# An antibody Fv against an Actinomycetes amidohydrolase

A phenylalanine is the only residue that a β-strand contributes to this site, which is otherwise built from helices and loops. It belongs to the target, an amidohydrolase family protein from an Actinomycetes bacterium, and the binder is an antibody Fv. All structures here are modelled, and each verdict comes from a computed assessment of the interface, with no affinity measured.

Target sequence: MLQPQVLETLKEIAHLGLTLDYVAINDAHIHAIAQVAGKIPSLKIVVDHAAKPDIAGHVLHPWKESMAALASNPQIFTKFSGFNTLSSPQWTVDDWRPYFEHIIDVFTPNRVMTGSDWPFSALANGYSTVWRAQQELIATLSIADQEKIARTTAINFYSLEI

Starting Fv: VH: EVQLQQSGAELVKPGASVKLSCTASGFTFSKSYIHWVKQRPEKGLEWIGRINPVRGTTKYDPKFQDKATITADTSSNTAYLQLSSLTSEDTAVYYCAGEYTSALIYWGQGTTLTVSS VL: DIQMTQSPASLSASVGETVTITCRASGNIFNSLAWYQQKQGKSPQLLVYNAKNLADGVPSRFSGSGSGTQYSLKINSLQPEDFGSYYCQHDLNNIWTFGGGTKLEIK

Modelled complex:
């Protein structure tokens, strides 16, 4: 449960039309931000790294259910980023697949974005093993959904002028 | 050039089922979602659901979840809408549409379904 | 669920006039909004996507605007071919939702 002074700050952020990037590291953090979304429906929230599931441990539960519940709040978005840091050193793209498919299913491509360092990350990371694995998963989606995740969703969430 | 060609008009009795088809050409069917939309006479548009043709995964408006079944056959570039337990409320024009850029850009010509005793 | 309220439900106007149609969402839809035109007896056609981007081939007299929960379609200098029905639609959540429609009739 968030303290009253934190909620007042978040209401001011919402009133100013600003966005909140949120790092959740456990299930309690996912539940806390869901409570904030219920109390402040106008607050624009993006959850970084898909709320850091334990990919190295191959653990889906309770993260899967908690993310589905979180995604019932249409003002909550998530980033498909940083899965390599959540993985064992010998990770493969198949280790990421169940987590990627789940966030696509529950948030839809309209509420999933890649990292916030575009366009530098798209150009500078074009040949990295991590970037290729991300693109392999994204390529399983329709062309329209690939465009959403790579660009449009972030533009809409952050209100970027392009 | 993209075209979505729908099957012809249907006249059916209450309680029956019907399967409508939508065939795409000039369209990357395997990489695009296909949607179905209902329009009753002199009424607005209602979204029924969509399918990812390659994965076979679907999403439906809850109002249609027990009424409609959407399928696809990628080898023939054809999507299908099956409607069951037909009633007079199912009398409508049904459109298929192709998704692009977060919108329904390609539309079929519509199929008129009449449910009459 | 995010509901869409479209207004007005019907509108009479003359050729050469400028009209505005509005859609109000029950929650922020983050510009994930499209506008469609449907002429009588025809399939819908996309006019605007992502709130303000004109689809290919749409005349510049059409424009979309808005943000958050309130969006508008403006048609400058109406032409005879512009009469028909107009629908907004959002696609942000799992349920794609159309507005109730606006019938634009010749005065």
């Amino acid at each position: 449960m968030l303290q009253p002074q934190v909620l007042e700050t978040l209401k001011e952020i919402a009133h100013l039309g600003l966005t909140l990037d949120y790092v959740a590291i456990n299930d309690a953090h996912i539940h806390a931000i869901a409570q904030v979304a219920g109390k402040i429906p106008s607050l624009k929230i993006v959850v970084d790294h898909a709320a850091k599931p334990d990919i190295a441990g191959h653990v889906l539960h309770p993260w899967k259910e908690s993310m589905a519940a979180l995604a019932s709040n249409p003002q909550i978005f998530t980033k498909f980023s940083g899965f390599n840091t959540l993985s064992s050193p010998q990770w493969t793209v198949d280790d990421w697949r169940p987590y990627f498919e789940h966030i696509i299913d529950v948030f839809t491509p309209n509420r999933v974005m890649t990292g916030s360092d575009w366009p530098f990350s798209a150009l500078a990371n074009g040949y990295s093993t991590v970037w290729r694995a991300q693109q392999e998963l994204i390529a399983t989606l329709s062309i329209a959904d690939q465009e959403k995740i790579a660009r449009t969703t972030a533009i809409n969430f952050y209100s970027l002028e392009i | 050039e993209v075209q979505l060609q729908q099957s012809g008009a249907e006249l059916v009795k209450p309680g029956a089922s019907v399967k409508l088809s939508c065939t795409a050409s000039g369209f990357t069917f395997s990489k695009s979602y296909i949607h179905w939309v209902k329009q009753r006479p002199e009424k607005g548009l209602e979204w029924i659901g969509r399918i990812n043709p390659v994965r076979g995964t679907t999403k439906y408006d809850p109002k249609f979840q027990d009424k409609a079944t959407i399928t696809a056959d990628t080898s023939s570039n054809t999507a299908y809408l099956q409607l069951s337990s037909l009633t007079s409320e199912d009398t409508a024009v049904y459109y298929c549409a192709g998704e692009y850029t977060s919108a329904l850009i390609y539309w079929g010509q519509g199929t008129t379904l009449t449910v009459s005793s | 669920d995010i509901q869409m309220t479209q207004s007005p439900a019907s509108l009479s106007a003359s050729v050469g006039e400028t009209v505005t149609i509005t859609c109000r969402a029950s929650g922020n839809i983050f510009n994930s909004l499209a506008w469609y035109q449907q002429k009588q007896g025809k399939s819908p056609q996309l006019l605007v996507y992502n709130a303000k981007n004109l689809a290919d081939g749409v005349p510049s007299r059409f424009s979309g605007s808005g943000s958050g929960t309130q969006y508008s379609l403006k048609i400058n200098s109406l032409q005879p071919e512009d009469f028909g029905s107009y629908y907004c639609q959002h696609d942000l959540n799992n349920i794609w939702t159309f507005g109730g429609g606006t019938k634009l009739e010749i005065k």

Numbering is sequential along each chain. Binder residues are marked VH or VL, and all others belong to the target. Each candidate is made from the incumbent, the best design so far, and compared with it.

At the start, VL Phe30 rests against that phenylalanine, Phe77, along with Lys44, Gln75, Asn156 and Phe157. VL Leu92 packs against Pro74 and Arg111, VL Asn50 hydrogen-bonds to Asn156, and VH Arg55 forms a salt bridge with Glu101. VH Glu99 lies near Asp145, a like charge.

## CDR-L3 and the heavy-chain loops

Candidate 1 changes VH lysine 31 to isoleucine, VH tyrosine 100 to leucine, VH serine 102 to alanine and VL leucine 92 to isoleucine. The predicted effect is strongly negative. The VH positions, in CDR-H1 and CDR-H3, only graze the target beforehand, while VL Leu92 in CDR-L3 has firm contacts. The variant has no reliable placement, and the cause cannot be assigned to one substitution.

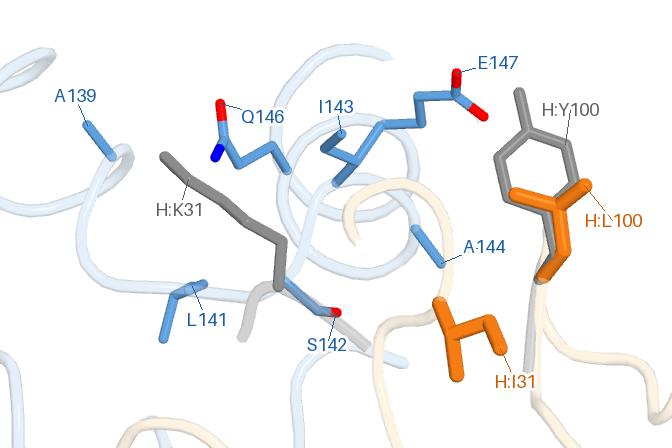
VH lysine 31 to isoleucine and tyrosine 100 to leucine, overlaid on the earlier pose near Ala139, Ser142 and Ala144, with old side chains gray, new ones orange and target residues blue. Dashes in these pictures mark polar contacts in a single prediction; a bond that most other predictions lack is treated as absent in the text.

Candidate 2 changes VH proline 53 to leucine, VL asparagine 53 to histidine, VL leucine 92 to phenylalanine and VL asparagine 93 to glutamate. It is superior by the score, and all four substitutions carry forward. VL Phe92 keeps the leucine's contacts, reaches Phe77 and Asn110, and hydrogen-bonds to Asn110 through its backbone. A flat ring plausibly suits this surface of proline, phenylalanine and arginine, though its contribution is not isolated. VL Glu93 only brushes Pro74, and neither position 53 makes steady contact. Elsewhere, VL Asp91 gains a salt bridge with Lys148 and VH Val54 settles against Ser142, while VL Asn50 loses its bond to Asn156.

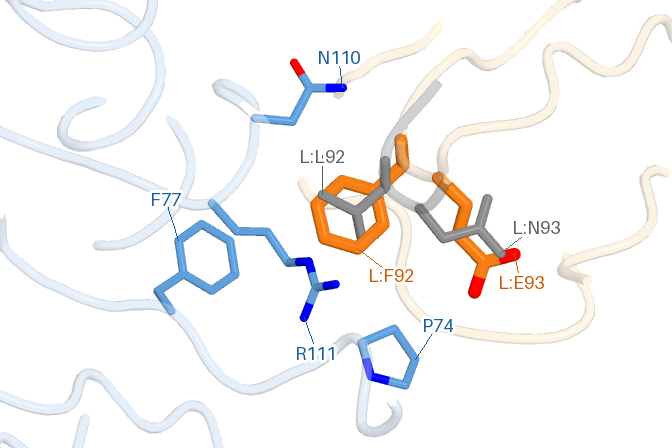
VL leucine 92 to phenylalanine and asparagine 93 to glutamate, with Pro74, Phe77, Asn110 and Arg111.

Candidate 3, VL phenylalanine 92 to aspartate, is predicted to impair binding severely. The ring's packing gives way to an uncertain pose. A carboxylate could in principle pair with Arg111, but it probably cannot replace the nonpolar surface covering Pro74 and Phe77.

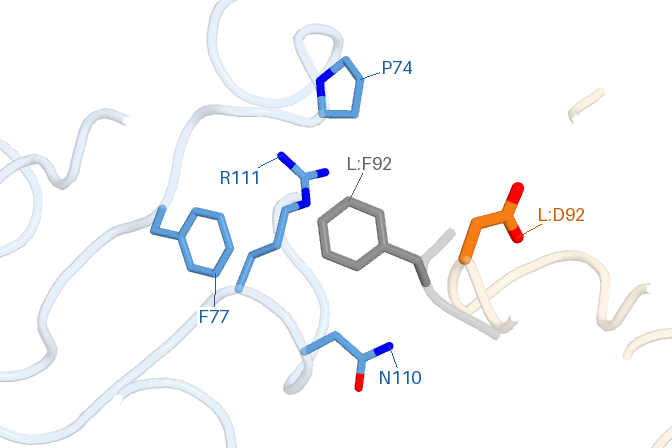
VL phenylalanine 92 to aspartate, beside Pro74, Phe77, Asn110 and Arg111.

Candidate 4 changes VH valine 54 to alanine and returns VL glutamate 93 to asparagine. The predicted effect is positive, and it becomes the incumbent. In CDR-H2, VH Ala54 packs against Leu141 and Ser142 as the valine does, so a methyl group appears sufficient. VL Asn93 gives up the faint touch on Pro74. VH Ser102 and VL Asp91 both gain hydrogen bonds to Asn110, which may reflect a slightly different seating caused by either substitution.

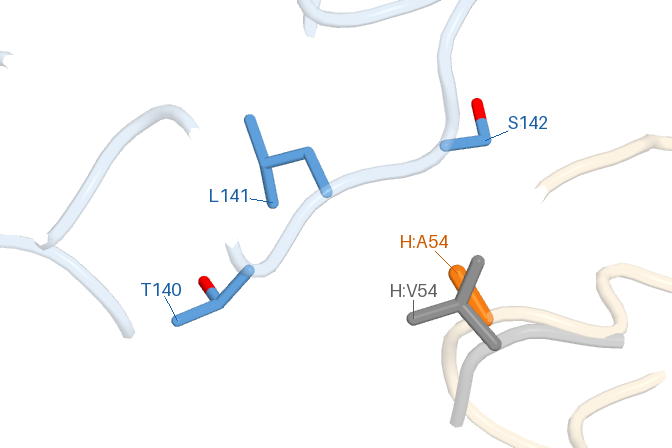
VH valine 54 to alanine, near Thr140, Leu141 and Ser142.

## CDR-H1, CDR-L1 and their neighbours

Candidate 5 changes VH threonine 28 to aspartate, VH lysine 31 to aspartate, VH tyrosine 33 to glutamate and VL phenylalanine 30 to leucine. It is far inferior by the score. In the incumbent, VH Thr28 skims Ile143, VH Lys31 bonds to the backbones of Ala139 and Ile143, and VH Tyr33 hydrogen-bonds to Asp145. The variant has no dependable pose. Three new acids in CDR-H1 may be repelled by Asp145, and the leucine removes the CDR-L1 ring from Phe77 and Phe157. Either could be responsible.

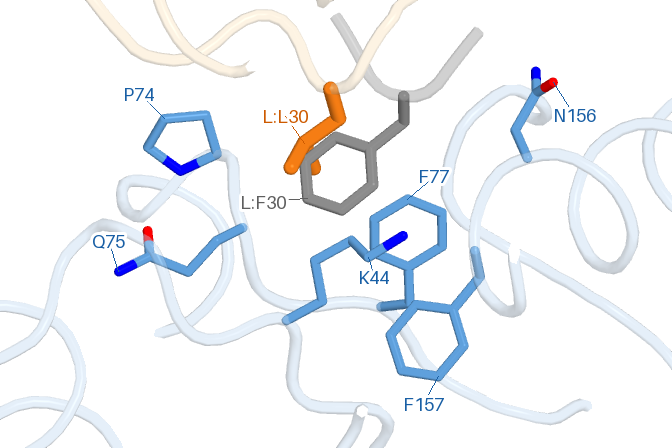
VL phenylalanine 30 to leucine, among Lys44, Gln75, Phe77 and Phe157.

Candidate 6 pairs VH asparagine 52 to arginine with VL phenylalanine 30 to aspartate. The predicted effect is sharply negative. VH Asn52 lies at the edge of Ser142 and Asp145, where arginine might offer a salt bridge, but no credible complex emerges. Placing a charge against two target phenylalanines is a plausible cause, although the arginine may also contribute.

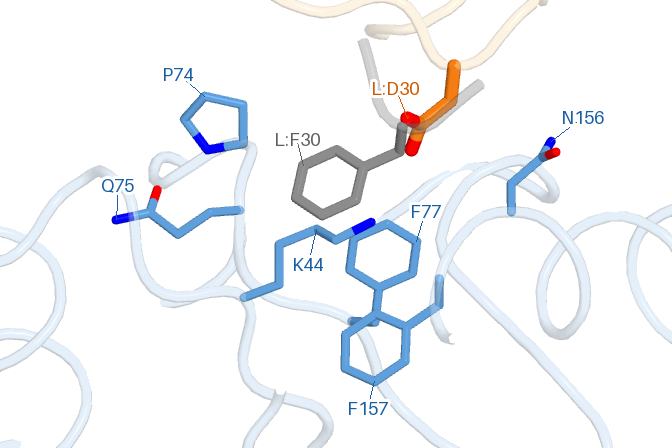
VL phenylalanine 30 to aspartate, with Lys44, Gln75, Phe77 and Phe157.

Candidate 7 changes VH lysine 31 to tyrosine, VL serine 32 to tyrosine, VL histidine 53 to isoleucine and VL phenylalanine 92 to glutamine. Together they are predicted to impair binding greatly, leaving the Fv's position unresolved. The tyrosines add bulk where VH Lys31 meets Ile143 and VL Ser32 bonds to Asn156, and glutamine removes the ring from Pro74 and Phe77. VL His53 only grazes Ile162 beforehand. The individual effects cannot be separated.

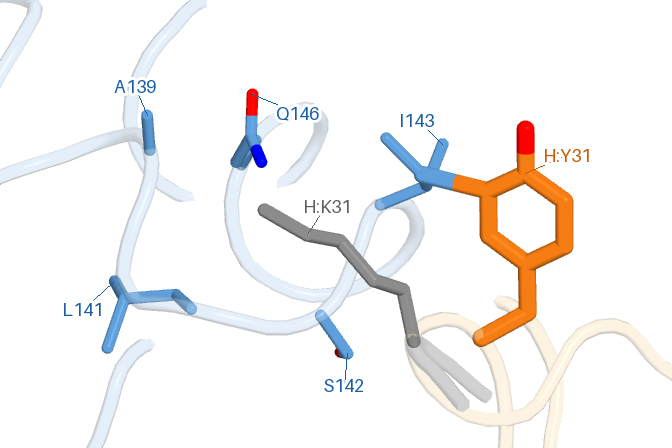
VH lysine 31 to tyrosine, near Ala139, Ser142 and Ile143.

## Polar contacts at Thr152 and Asn156

Candidate 8, VH threonine 101 to asparagine, is much inferior by the score. This CDR-H3 threonine hydrogen-bonds to Thr152, and with asparagine the model finds no convincing pose. Both side chains are polar, so the position may depend on the shorter reach of the hydroxyl or on the way a branched residue shapes the loop.

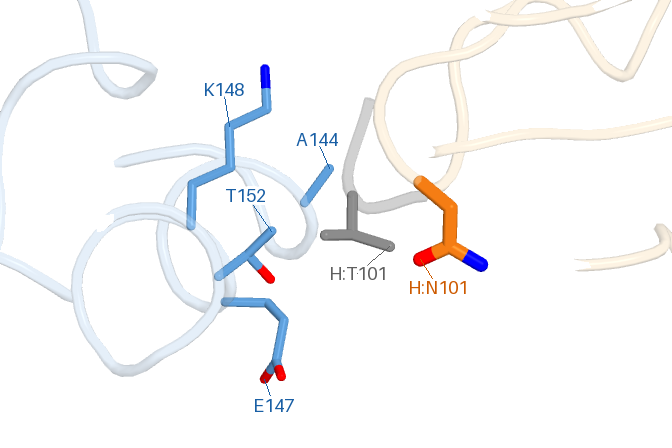
VH threonine 101 to asparagine, with Ala144, Glu147, Lys148 and Thr152.

Candidate 9, VL serine 32 to threonine, is predicted to improve binding and takes over as incumbent. The serine's hydrogen bond to Asn156 is replaced by light contact with Asn110 and Asn156. The added methyl may fill a little space or steady CDR-L1, but the contacts do not explain the gain.

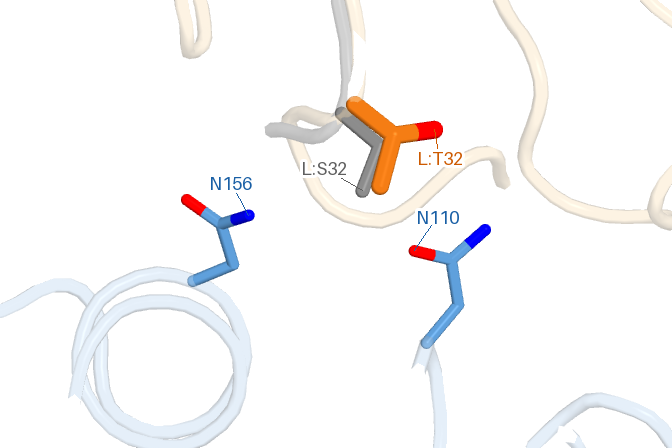
VL serine 32 to threonine, beside Asn110 and Asn156.

## The rings facing Phe77 and Asp145

Candidate 10 makes the substitution VL phenylalanine 30 to aspartate on its own. Its predicted effect is strongly negative. Packing against Lys44, Gln75, Phe77 and Phe157 gives way to an undefined pose, so this substitution is damaging without the arginine of candidate 6. The patch seems to need nonpolar cover more than a charge partner for Lys44.

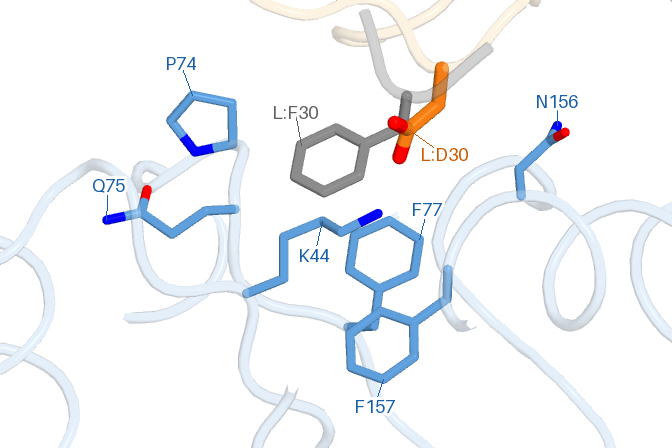
VL phenylalanine 30 to aspartate, surrounded by Lys44, Gln75, Phe77, Asn156 and Phe157.

Candidate 11, VL phenylalanine 92 to proline, is far inferior by the score. The incumbent's ring spans Pro74, Phe77 and Arg111, whereas the variant cannot be placed reliably. Proline is largely nonpolar, but it probably lacks the reach and may distort CDR-L3.

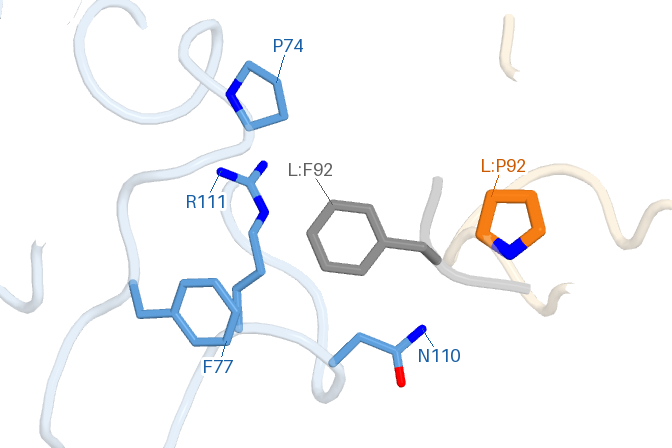
VL phenylalanine 92 to proline, overlaid on the earlier pose with Pro74, Phe77, Asn110 and Arg111.

Candidate 12 combines VH tyrosine 33 to phenylalanine with VL asparagine 50 to glycine and is predicted to impair binding substantially. VH Phe33 still packs against Ser142 and Asp145, but it loses contact with Ala144 and has no hydroxyl to bond with Asp145. In CDR-L2, VL Gly50 gives up slight contacts with Thr152 and Asn156. VL Phe30 gains packing and a backbone bond at Asn156, while VL Asn31 loses its packing there and VH Ser102 loses its bond to Asn110. The missing hydroxyl is a likely cost, though the glycine may matter too.

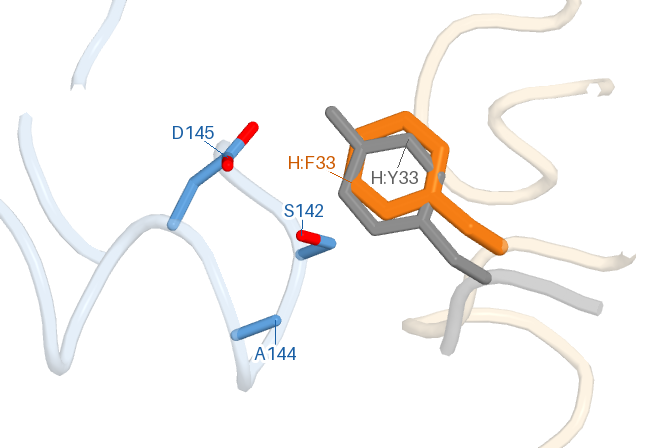
VH tyrosine 33 to phenylalanine, against Ser142, Ala144 and Asp145.

Candidate 13, VL phenylalanine 92 to tryptophan, has a large negative predicted effect. The side chain stays aromatic, yet no trustworthy pose remains. The larger indole may not fit among Pro74, Phe77 and Arg111, which suggests that shape matters as well as nonpolar character.

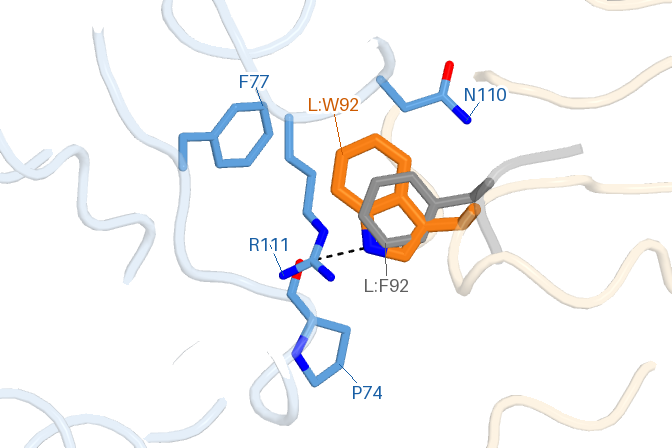
VL phenylalanine 92 to tryptophan, with Pro74, Phe77, Asn110 and Arg111.

## CDR-H3 and the charged contacts

Candidate 14, VH leucine 104 to serine, is superior by the score and becomes the incumbent. Neither side chain makes steady contact with the target, so the effect is presumably indirect, through the conformation of CDR-H3. VH Tyr100 moves from Glu147 to Ile143 and forms a backbone-to-backbone hydrogen bond with Ala144. VL Phe30 gains a backbone bond to Asn156. Like-charge encounters also disappear, between VH Glu99 and Asp145 and between VH Arg50 and Lys148.

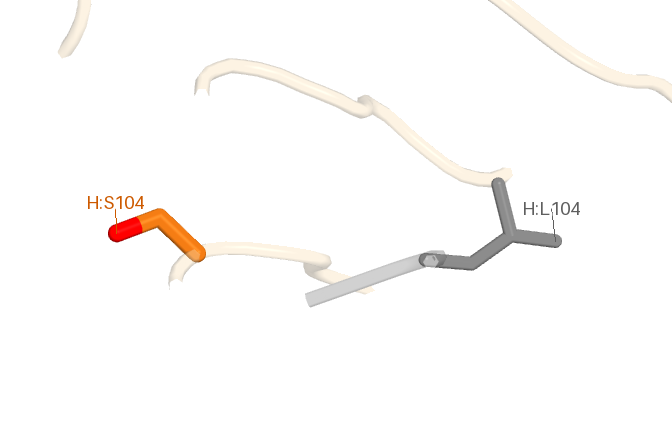
VH leucine 104 to serine, with the old binder overlaid on the new pose and no target residue close enough to draw.

Candidate 15 changes VH glutamate 99 to aspartate, VL asparagine 50 to phenylalanine, VL aspartate 91 to tyrosine and VL phenylalanine 92 to arginine. The set is predicted to impair binding severely, and no clear pose results. Beforehand, VH Glu99 packs against Ala144, VL Asn50 brushes Thr152, and VL Asp91 binds Asn110 and Lys148. Tyrosine cannot keep the salt bridge, and arginine would place a positive charge beside Arg111. Both are plausible liabilities, but neither is tested alone.

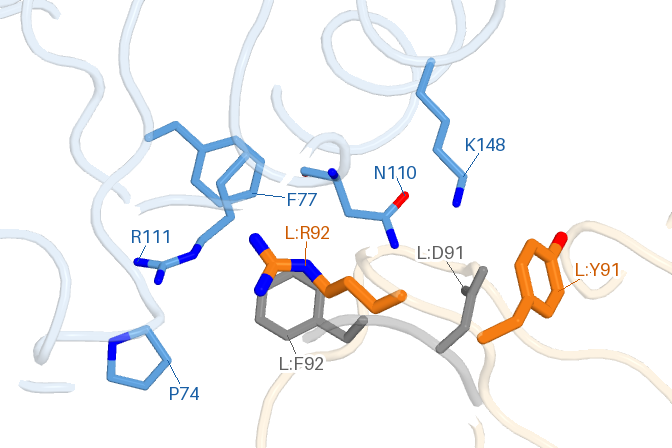
VL phenylalanine 92 to arginine and aspartate 91 to tyrosine, overlaid on the earlier pose with Phe77, Asn110, Arg111 and Lys148.

Candidate 16 changes VH serine 30 to lysine, VH asparagine 52 to serine, VL threonine 32 to aspartate and VL phenylalanine 92 to leucine. It is inferior by the score. VH position 30 stays clear of the target, and VH Ser52 loses marginal contacts with Ser142 and Asp145. VL Asp32 trades packing on Asn110 for hydrogen bonds to Asn110 and Asn156, while VH Arg55 and VL Ile2 gain some packing. VL Leu92, however, retains only Arg111. Its lost contacts with Pro74, Phe77 and Asn110 may outweigh those gains.

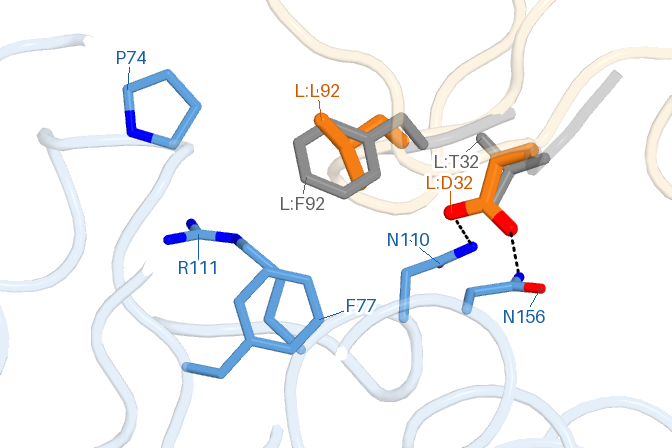
VL phenylalanine 92 to leucine and threonine 32 to aspartate, with Pro74, Phe77, Asn110, Arg111 and Asn156.

Candidate 17 changes VH arginine 55 to glutamine and VH tyrosine 100 to phenylalanine. The predicted effect is about neutral, and the incumbent stays. VH Arg55, now paired with Asp105, gives way to a glutamine that bonds to the backbone of Thr140. VH Phe100 keeps the tyrosine's contacts with Ile143 and Ala144. Both the salt bridge and the hydroxyl appear replaceable, unless the two effects cancel.

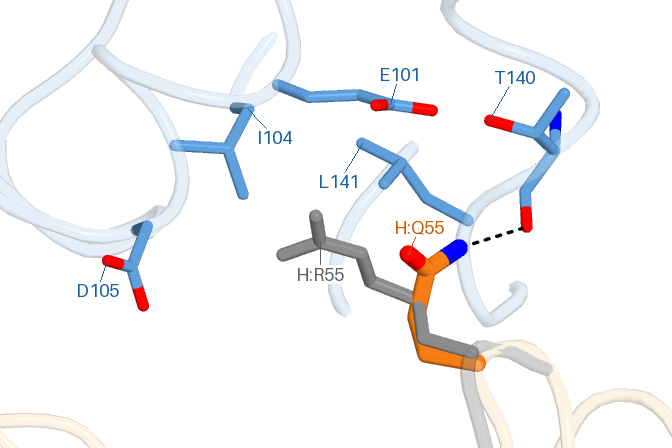
VH arginine 55 to glutamine, near Glu101, Asp105, Thr140 and Leu141.

## The whole interface

The best design is candidate 14, which is far superior to the start by the score and has a confidently modelled interface. It carries VH Leu53, Ala54 and Ser104, with VL Thr32, His53 and Phe92.

Final Fv: VH: EVQLQQSGAELVKPGASVKLSCTASGFTFSKSYIHWVKQRPEKGLEWIGRINLARGTTKYDPKFQDKATITADTSSNTAYLQLSSLTSEDTAVYYCAGEYTSASIYWGQGTTLTVSS VL: DIQMTQSPASLSASVGETVTITCRASGNIFNTLAWYQQKQGKSPQLLVYNAKHLADGVPSRFSGSGSGTQYSLKINSLQPEDFGSYYCQHDFNNIWTFGGGTKLEIK

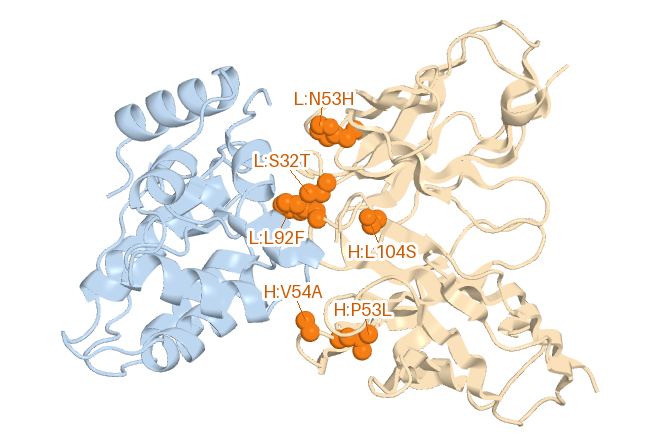
The final complex, with the target pale blue, the binder pale orange and side chains that differ from the start as orange spheres.

The predictions favor two phenylalanines around target Phe77. VL Phe30 also covers Lys44, Gln75, Asn156 and Phe157, while VL Phe92 covers Pro74, Asn110 and Arg111. Beside them, the preferred design has an acid at VL 91 for Lys148 and Asn110, and a compact threonine at VL 32.

Along the target stretch from Ala139 to Asp145, the models favor backbone hydrogen bonds from VH Lys31 and VH Tyr100, and a tyrosine at VH 33 whose hydroxyl reaches Asp145. Alanine suffices at VH 54, while VH 55 and the hydroxyl at VH 100 look adaptable. CDR-H3 fares best with threonine at VH 101 and serine at VH 104, in a conformation that keeps like charges apart.

The clearest substitutions to avoid, each predicted to be harmful alone, are aspartate at VL 30, aspartate, proline or tryptophan at VL 92, and asparagine at VH 101.